Mutating a minibinder against ureidoglycolate hydrolase

The starting design is a 91-residue minibinder that rests its second and third helices against strands and loops of ureidoglycolate hydrolase from the Rhizobium/Agrobacterium group. All structures and binding effects described here are predicted by computer, not measured in a laboratory.

Target sequence: MDRIIQPLTQREFAGFGDVIEHEGDQRRRALSIDFIDAQDDMRRAFWVSKVSEAATLPTKVTQLERHPYSDQGFVPLRDTRFLVVVCPDDAKGDPDVERIKAFVAEPGQGVIYRRNVWHAPLSALTAPAEFFVTMGVTDKADNDEFFELATPLGISSGG

Starting design: SSSSSSSPASSSEVAEVRALMDELETSYKAAAADPDAPKSAYLRIIELMNEITRMFRARRYSLADKRRFKRLYRGAKRVLREYRERKEAQQ

Computed backbone of the complex, before any changes:
């Protein structure tokens, strides 16, 4: 199964979260990164993730992940191109792999994944890259869920 | 109904998830030890990883069972990664 990357736009991404960029005429565009009170120690965390090696297209995705208790935000700290791969649920709550979408985020764009949205692990197309990351965390439960793709998904550029 | 918690797993559900974890462990260790293991062996490993994950999503299990699954998951992922690398090297 292959997907050709498309530009990351709010319209095409809206079912999965928000693109972090300014849009419209206001001075501020309001965004949110929320979590639910799944555990009594839920709290907001921030960190910087380092990506030392860039992926080269075409590349393969073998695993998806999601965070059952929290939205998750990624903002590159430098001019960075990165992959955004997302997937709706099927009836069982697994990834509906036939409906996977693949985007490229361009410099100036970050992403917010809504809680429980299946997405590929962070992968940058330029390196070294550094991402400001924020989400709700807890020490009392796993806030990560993984799914292994039986058939690796190929991600390629359209030209 | 619950926004943050699932019901505790029943004794039969605990027994089932432990049996699946036993099979996962046996399966990925056997595949790692057999350079001629068929593709179906790796597909079964994937199926087990995903099924056990679904079981943990649906019910609450002990911390010990969750810790065991994390260890098995890492081992299984290593075996799958090595298999995929061998297949790519043959292209």

On binder helix 2, I46, M49, N50 and T53 line the target stretch from E145 to A150, with N50 hydrogen-bonding to the backbone of target E148. Binder R54 and R57 form salt bridges with target D94, and R57 also pairs with target E145. On helix 3, K70 pairs with target D142, Y73 lies against target F146 and E148, K77 hydrogen-bonds to target Q63, and R84 meets target T62. Each variant mutates the best binder so far, called the parent.

The first variant combines N50→D, R54→K and R57→K, and scores far below the parent. The model cannot place it reliably, so its contacts are unknown. Aspartate brings negative charge toward an acidic strand, and the shorter lysines may fail to reproduce the arginines' links to target D94 and E145.

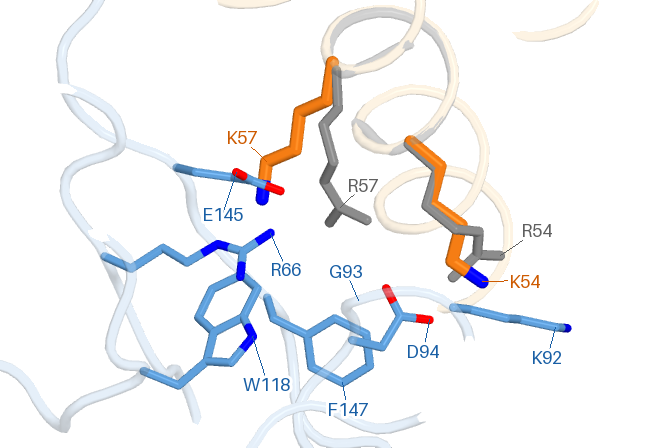
R57→K and R54→K overlaid on the parent's pose near target K92, D94 and E145, with old side chains gray, new ones orange and target residues blue. Dashes in these pictures mark polar contacts in a single prediction; a bond that most other predictions lack is treated as absent in the text.

N50→R, T53→E and K77→F together underperform badly in silico. No dependable pose emerges. Glutamate would put a like charge where threonine touched target E145, phenylalanine cannot keep lysine's hydrogen bond to target Q63, and arginine may fit poorly in asparagine's place.

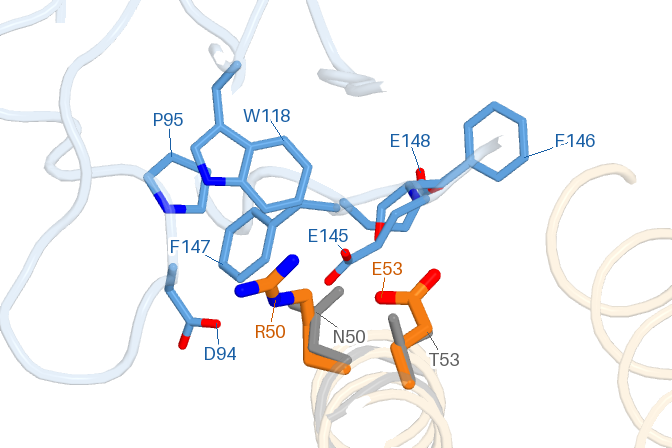
N50→R and T53→E overlaid on the parent's pose beside target E145, F147 and E148.

With N50→W and Y73→N, the design is far less likely to bind, by the model. Its position on the target is uncertain. Both original residues hydrogen-bond to target E148; tryptophan may crowd that strand, while asparagine gives up the ring that lay against target F146.

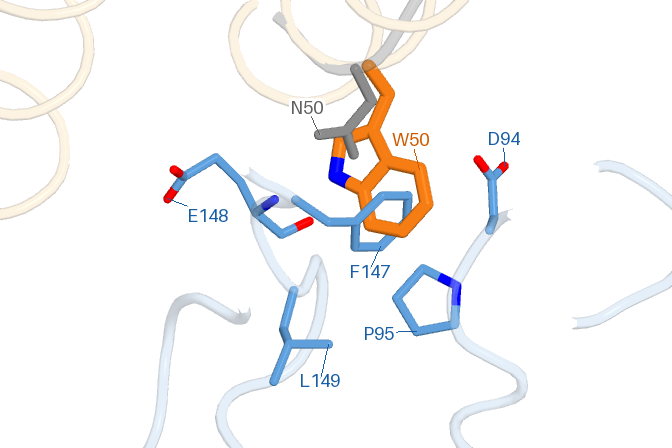
N50→W overlaid on the parent's pose near target F147 and E148.

A variant carrying R54→E, K70→S and Y73→I falls far below the parent. It has no trustworthy pose, plausibly because it removes the positive charges paired with target D94 and D142, along with an aromatic contact.

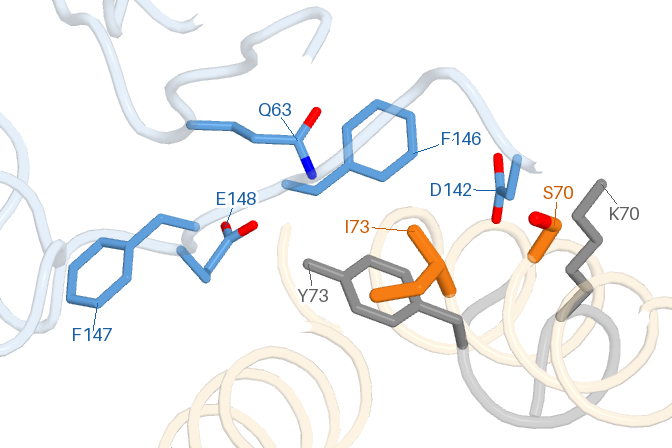
Y73→I and K70→S with target D142, F146 and E148.

A41→S, N50→H and R84→Q also score far lower. Binder position 41 makes no lasting contact either way, and histidine keeps asparagine's contact with target F147 and its backbone bond to target E148. Glutamine loses arginine's hold on target T62 and only grazes target P152. That may contribute, but the contacts do not readily explain so large a drop.

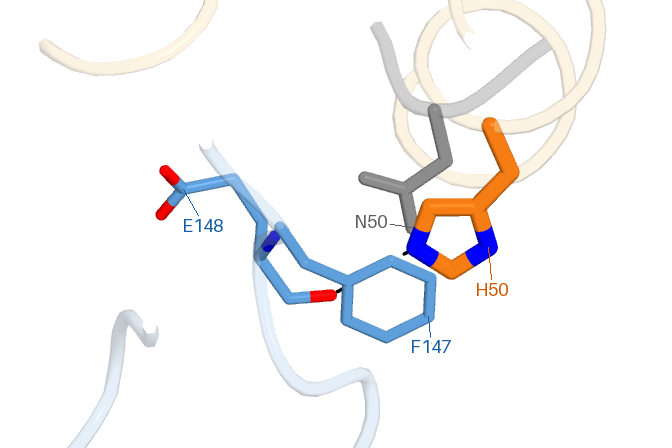
N50→H beside target F147 and E148.

The combination of V17→L, E51→T and Y73→F outperforms the parent in silico and is carried forward. Binder positions 17 and 51 have no stable target contact before or after. Phenylalanine lacks the hydroxyl for tyrosine's bond to target E148 but stays against target F146. Binder K66, K77 and L80 gain packing against target D142, Q63 and E148, respectively. Helix 3 may settle more closely, though no single mutation can take the credit.

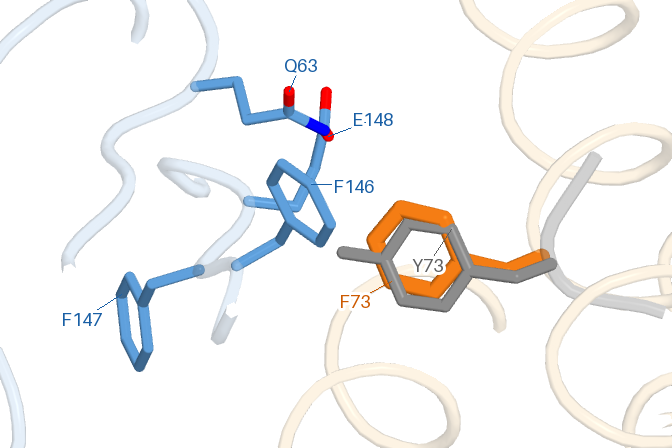
Y73→F among target Q63, F146, F147 and E148.

Adding I46→M and E88→W makes binding less likely, by the model. Isoleucine touched target E148 and A150, whereas methionine keeps only E148. Tryptophan rests on target K60, which glutamate only brushed, and binder R84 gains a hydrogen bond to target T62. These gains may not offset the loss of isoleucine's branched shape.

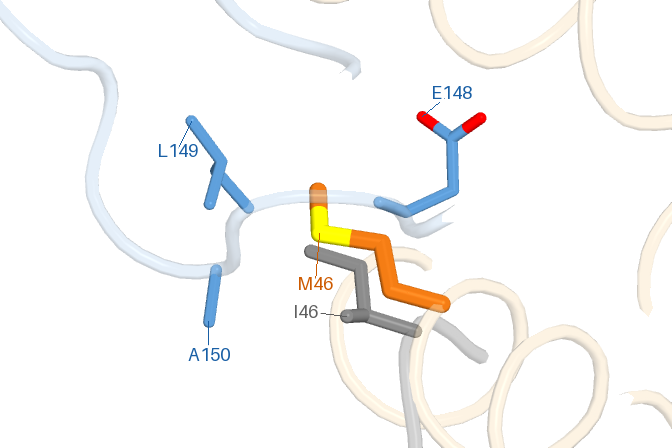
I46→M near target E148, L149 and A150.

R74→F alone scores above the parent and is kept. Arginine had no consistent partner on the target, but phenylalanine lies against target Q63 and F146. Binder L63 also gains contact with target A141 and D142, and binder K66 bonds to the backbone of target D144. A second ring beside binder F73 probably helps bury target F146 and seat the helix.

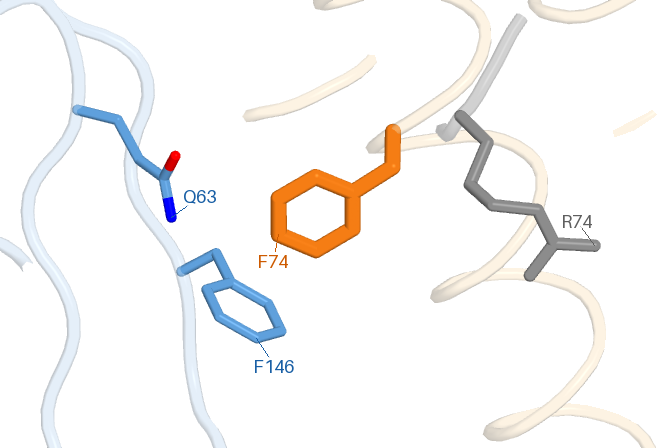
R74→F next to target Q63 and F146.

T53→W, R54→E and R84→H underperform by a wide margin in silico. The model finds no reliable arrangement. In the parent, T53 and R84 bond to the backbones of target F146 and L149, while R54 and R84 pair with target D94 and E148. Added bulk, a reversed charge and a shorter reach could disrupt these links.

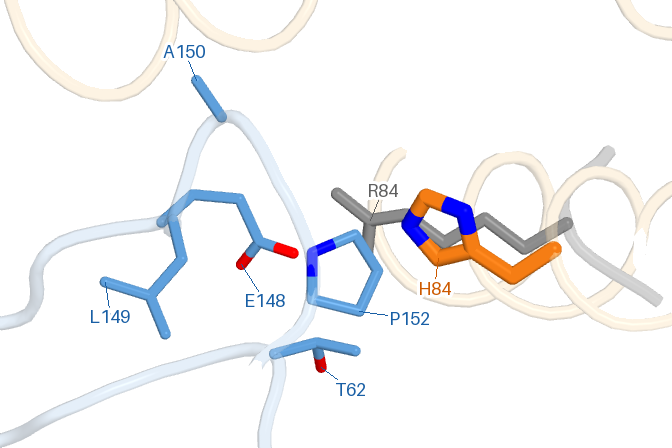
R84→H with target T62, E148, L149 and P152.

With S4→Q, L63→T and K70→N, the variant lands far below the parent. None of the new residues holds a target contact. Binder S4 hardly had one, but L63 touched target A141 and D142, and K70 paired with target D142 and D144. The backbone bonds made by binder T53 and K66 vanish too, suggesting that releasing this acidic loop loosens the wider interface.

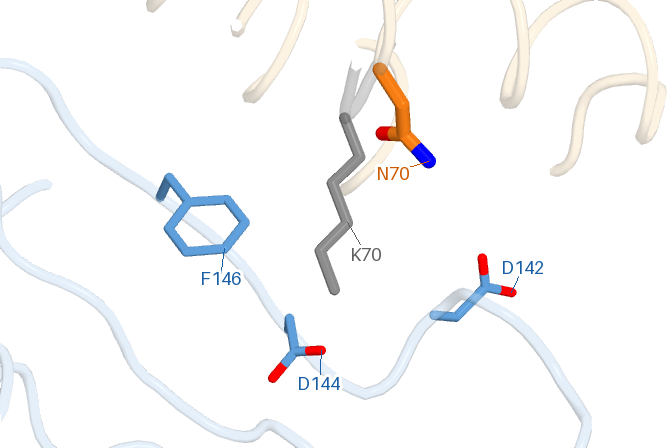
K70→N near target D142, D144 and F146.

K77→A with E82→A is more likely to bind, by the model, and becomes the parent. Lysine had a hydrogen bond to target T62, contact with target Q63 and a salt bridge to target E148; alanine merely skims the latter two. Binder position 82 has no regular contact in either form. The contacts do not explain the gain, though alanine's preference for helices may help.

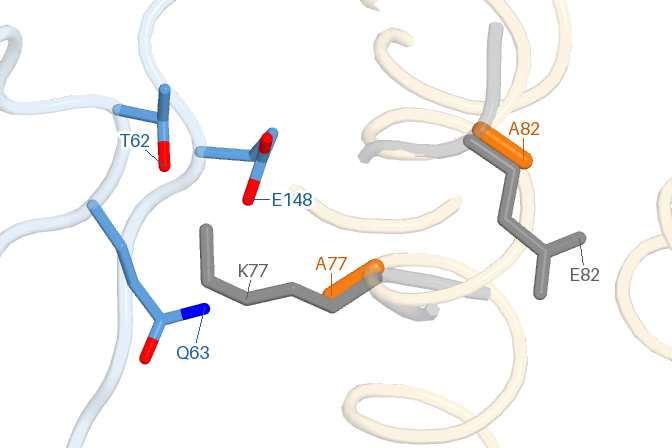
K77→A and E82→A, shown with target T62, Q63 and E148.

M49→R and K66→I score far below this parent, and leave the pose unresolved. Methionine lay against target E148, and arginine may be hard to accommodate there despite its complementary charge. Isoleucine's side chain cannot supply lysine's hydrogen bond to the backbone of target D144.

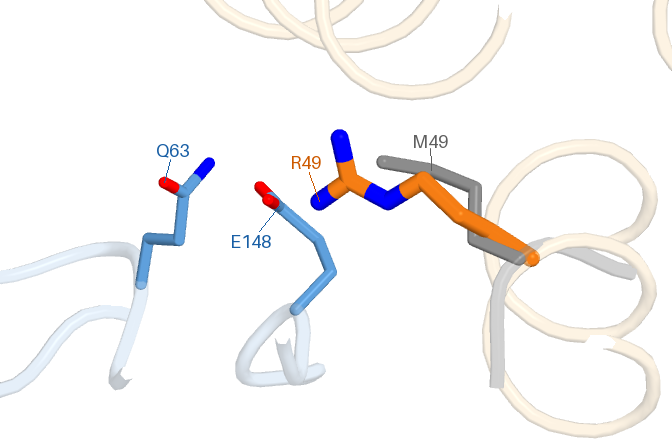
M49→R overlaid on the parent's pose beside target Q63 and E148.

The single mutation F73→D underperforms severely in silico. Phenylalanine touched target Q63, F146, F147 and E148, while the aspartate variant cannot be placed with confidence. Trading a broad ring for a small acid probably costs packing and repels target E148. The earlier asparagine and isoleucine variants are also consistent with a need for a ring here.

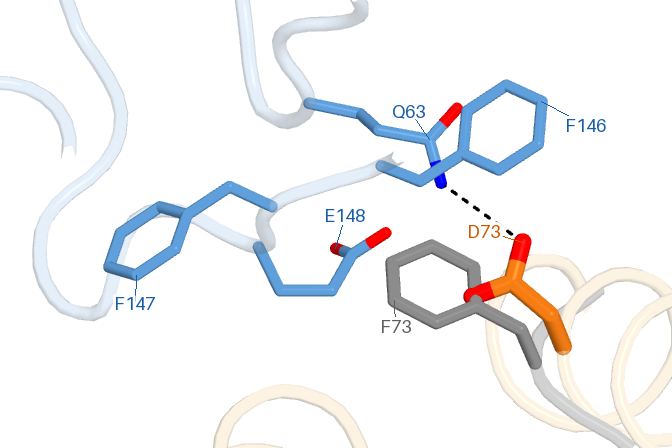
F73→D among target Q63, F146, F147 and E148.

Pairing I46→V with R54→E puts the design below the parent. Valine preserves isoleucine's contacts with target E148 and A150. Glutamate turns the salt bridge with target D94 into a meeting of like charges, making it the likelier cause.

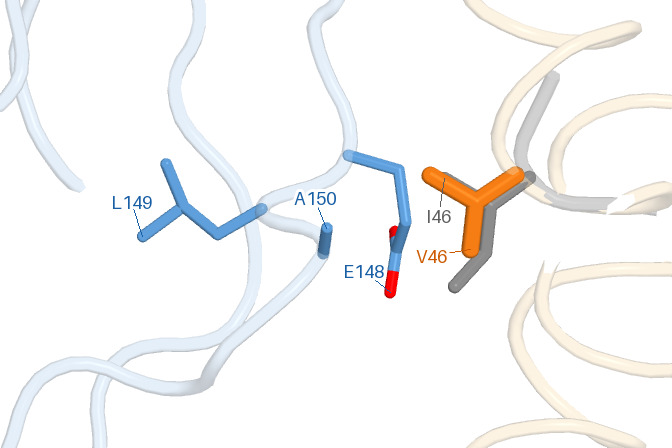
I46→V beside target E148, L149 and A150.

M49→I, R54→F and L80→V make binding much less likely, by the model. Isoleucine still meets target E148, but the shorter valine scarcely reaches it. Phenylalanine leans on target K92 and gives up the salt bridge to target D94. Binder F73 also loses contact with target F147 and E148, so both charge pairing and packing appear to suffer.

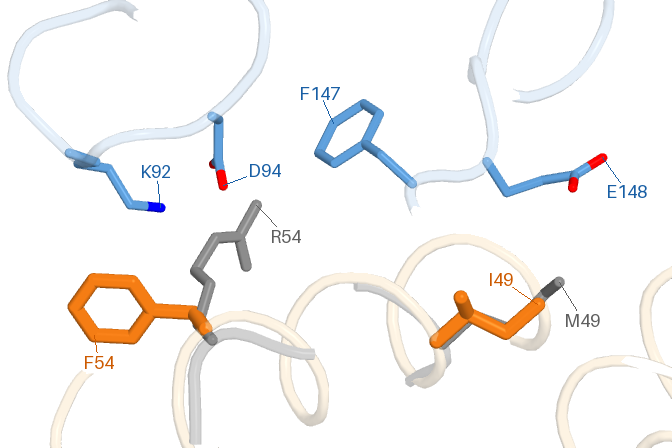
R54→F and M49→I with target K92, D94, F147 and E148.

The best design carries V17→L, E51→T, Y73→F, R74→F, K77→A and E82→A. It scores far above the starting design, and its interface is predicted with confidence.

Final design: SSSSSSSPASSSEVAELRALMDELETSYKAAAADPDAPKSAYLRIIELMNTITRMFRARRYSLADKRRFKRLFFGAARVLRAYRERKEAQQ

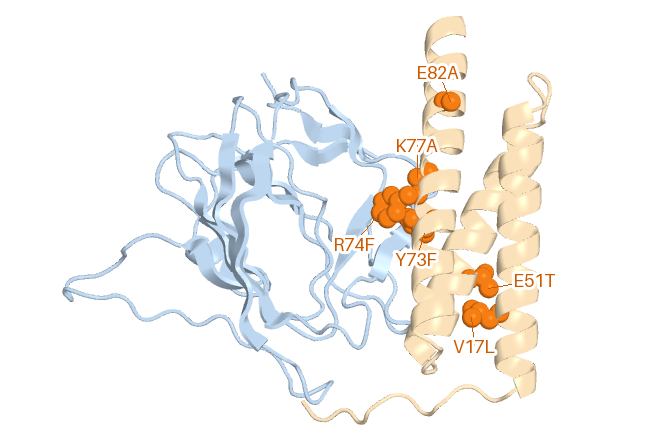
The final complex, with the target pale blue, the binder pale orange and side chains that differ from the start as orange spheres.

Against this target, the predictions favor a nonpolar center flanked by positive charges. Phenylalanines at binder positions 73 and 74 cover target F146, while binder I46, M49 and L80 surround target E148 and binder L63 rests on the neighboring loop. Compact polar residues, binder N50 and T53, hydrogen-bond to the target strand's backbone. Long basic side chains hold the edges: binder R54 and R57 at target D94, with R57 also reaching target E145, binder K66 and K70 at target D142 and D144, and binder R84 at target E148. Not every polar contact is needed, since alanine serves at binder position 77.

The predictions disfavor replacing the ring at binder position 73 with an acid. Less certainly, because the mutations came in groups, they also argue against acids at binder positions 50, 53 and 54, larger residues at 50 and 53, and shorter ones at 63, 66, 70, 80 and 84.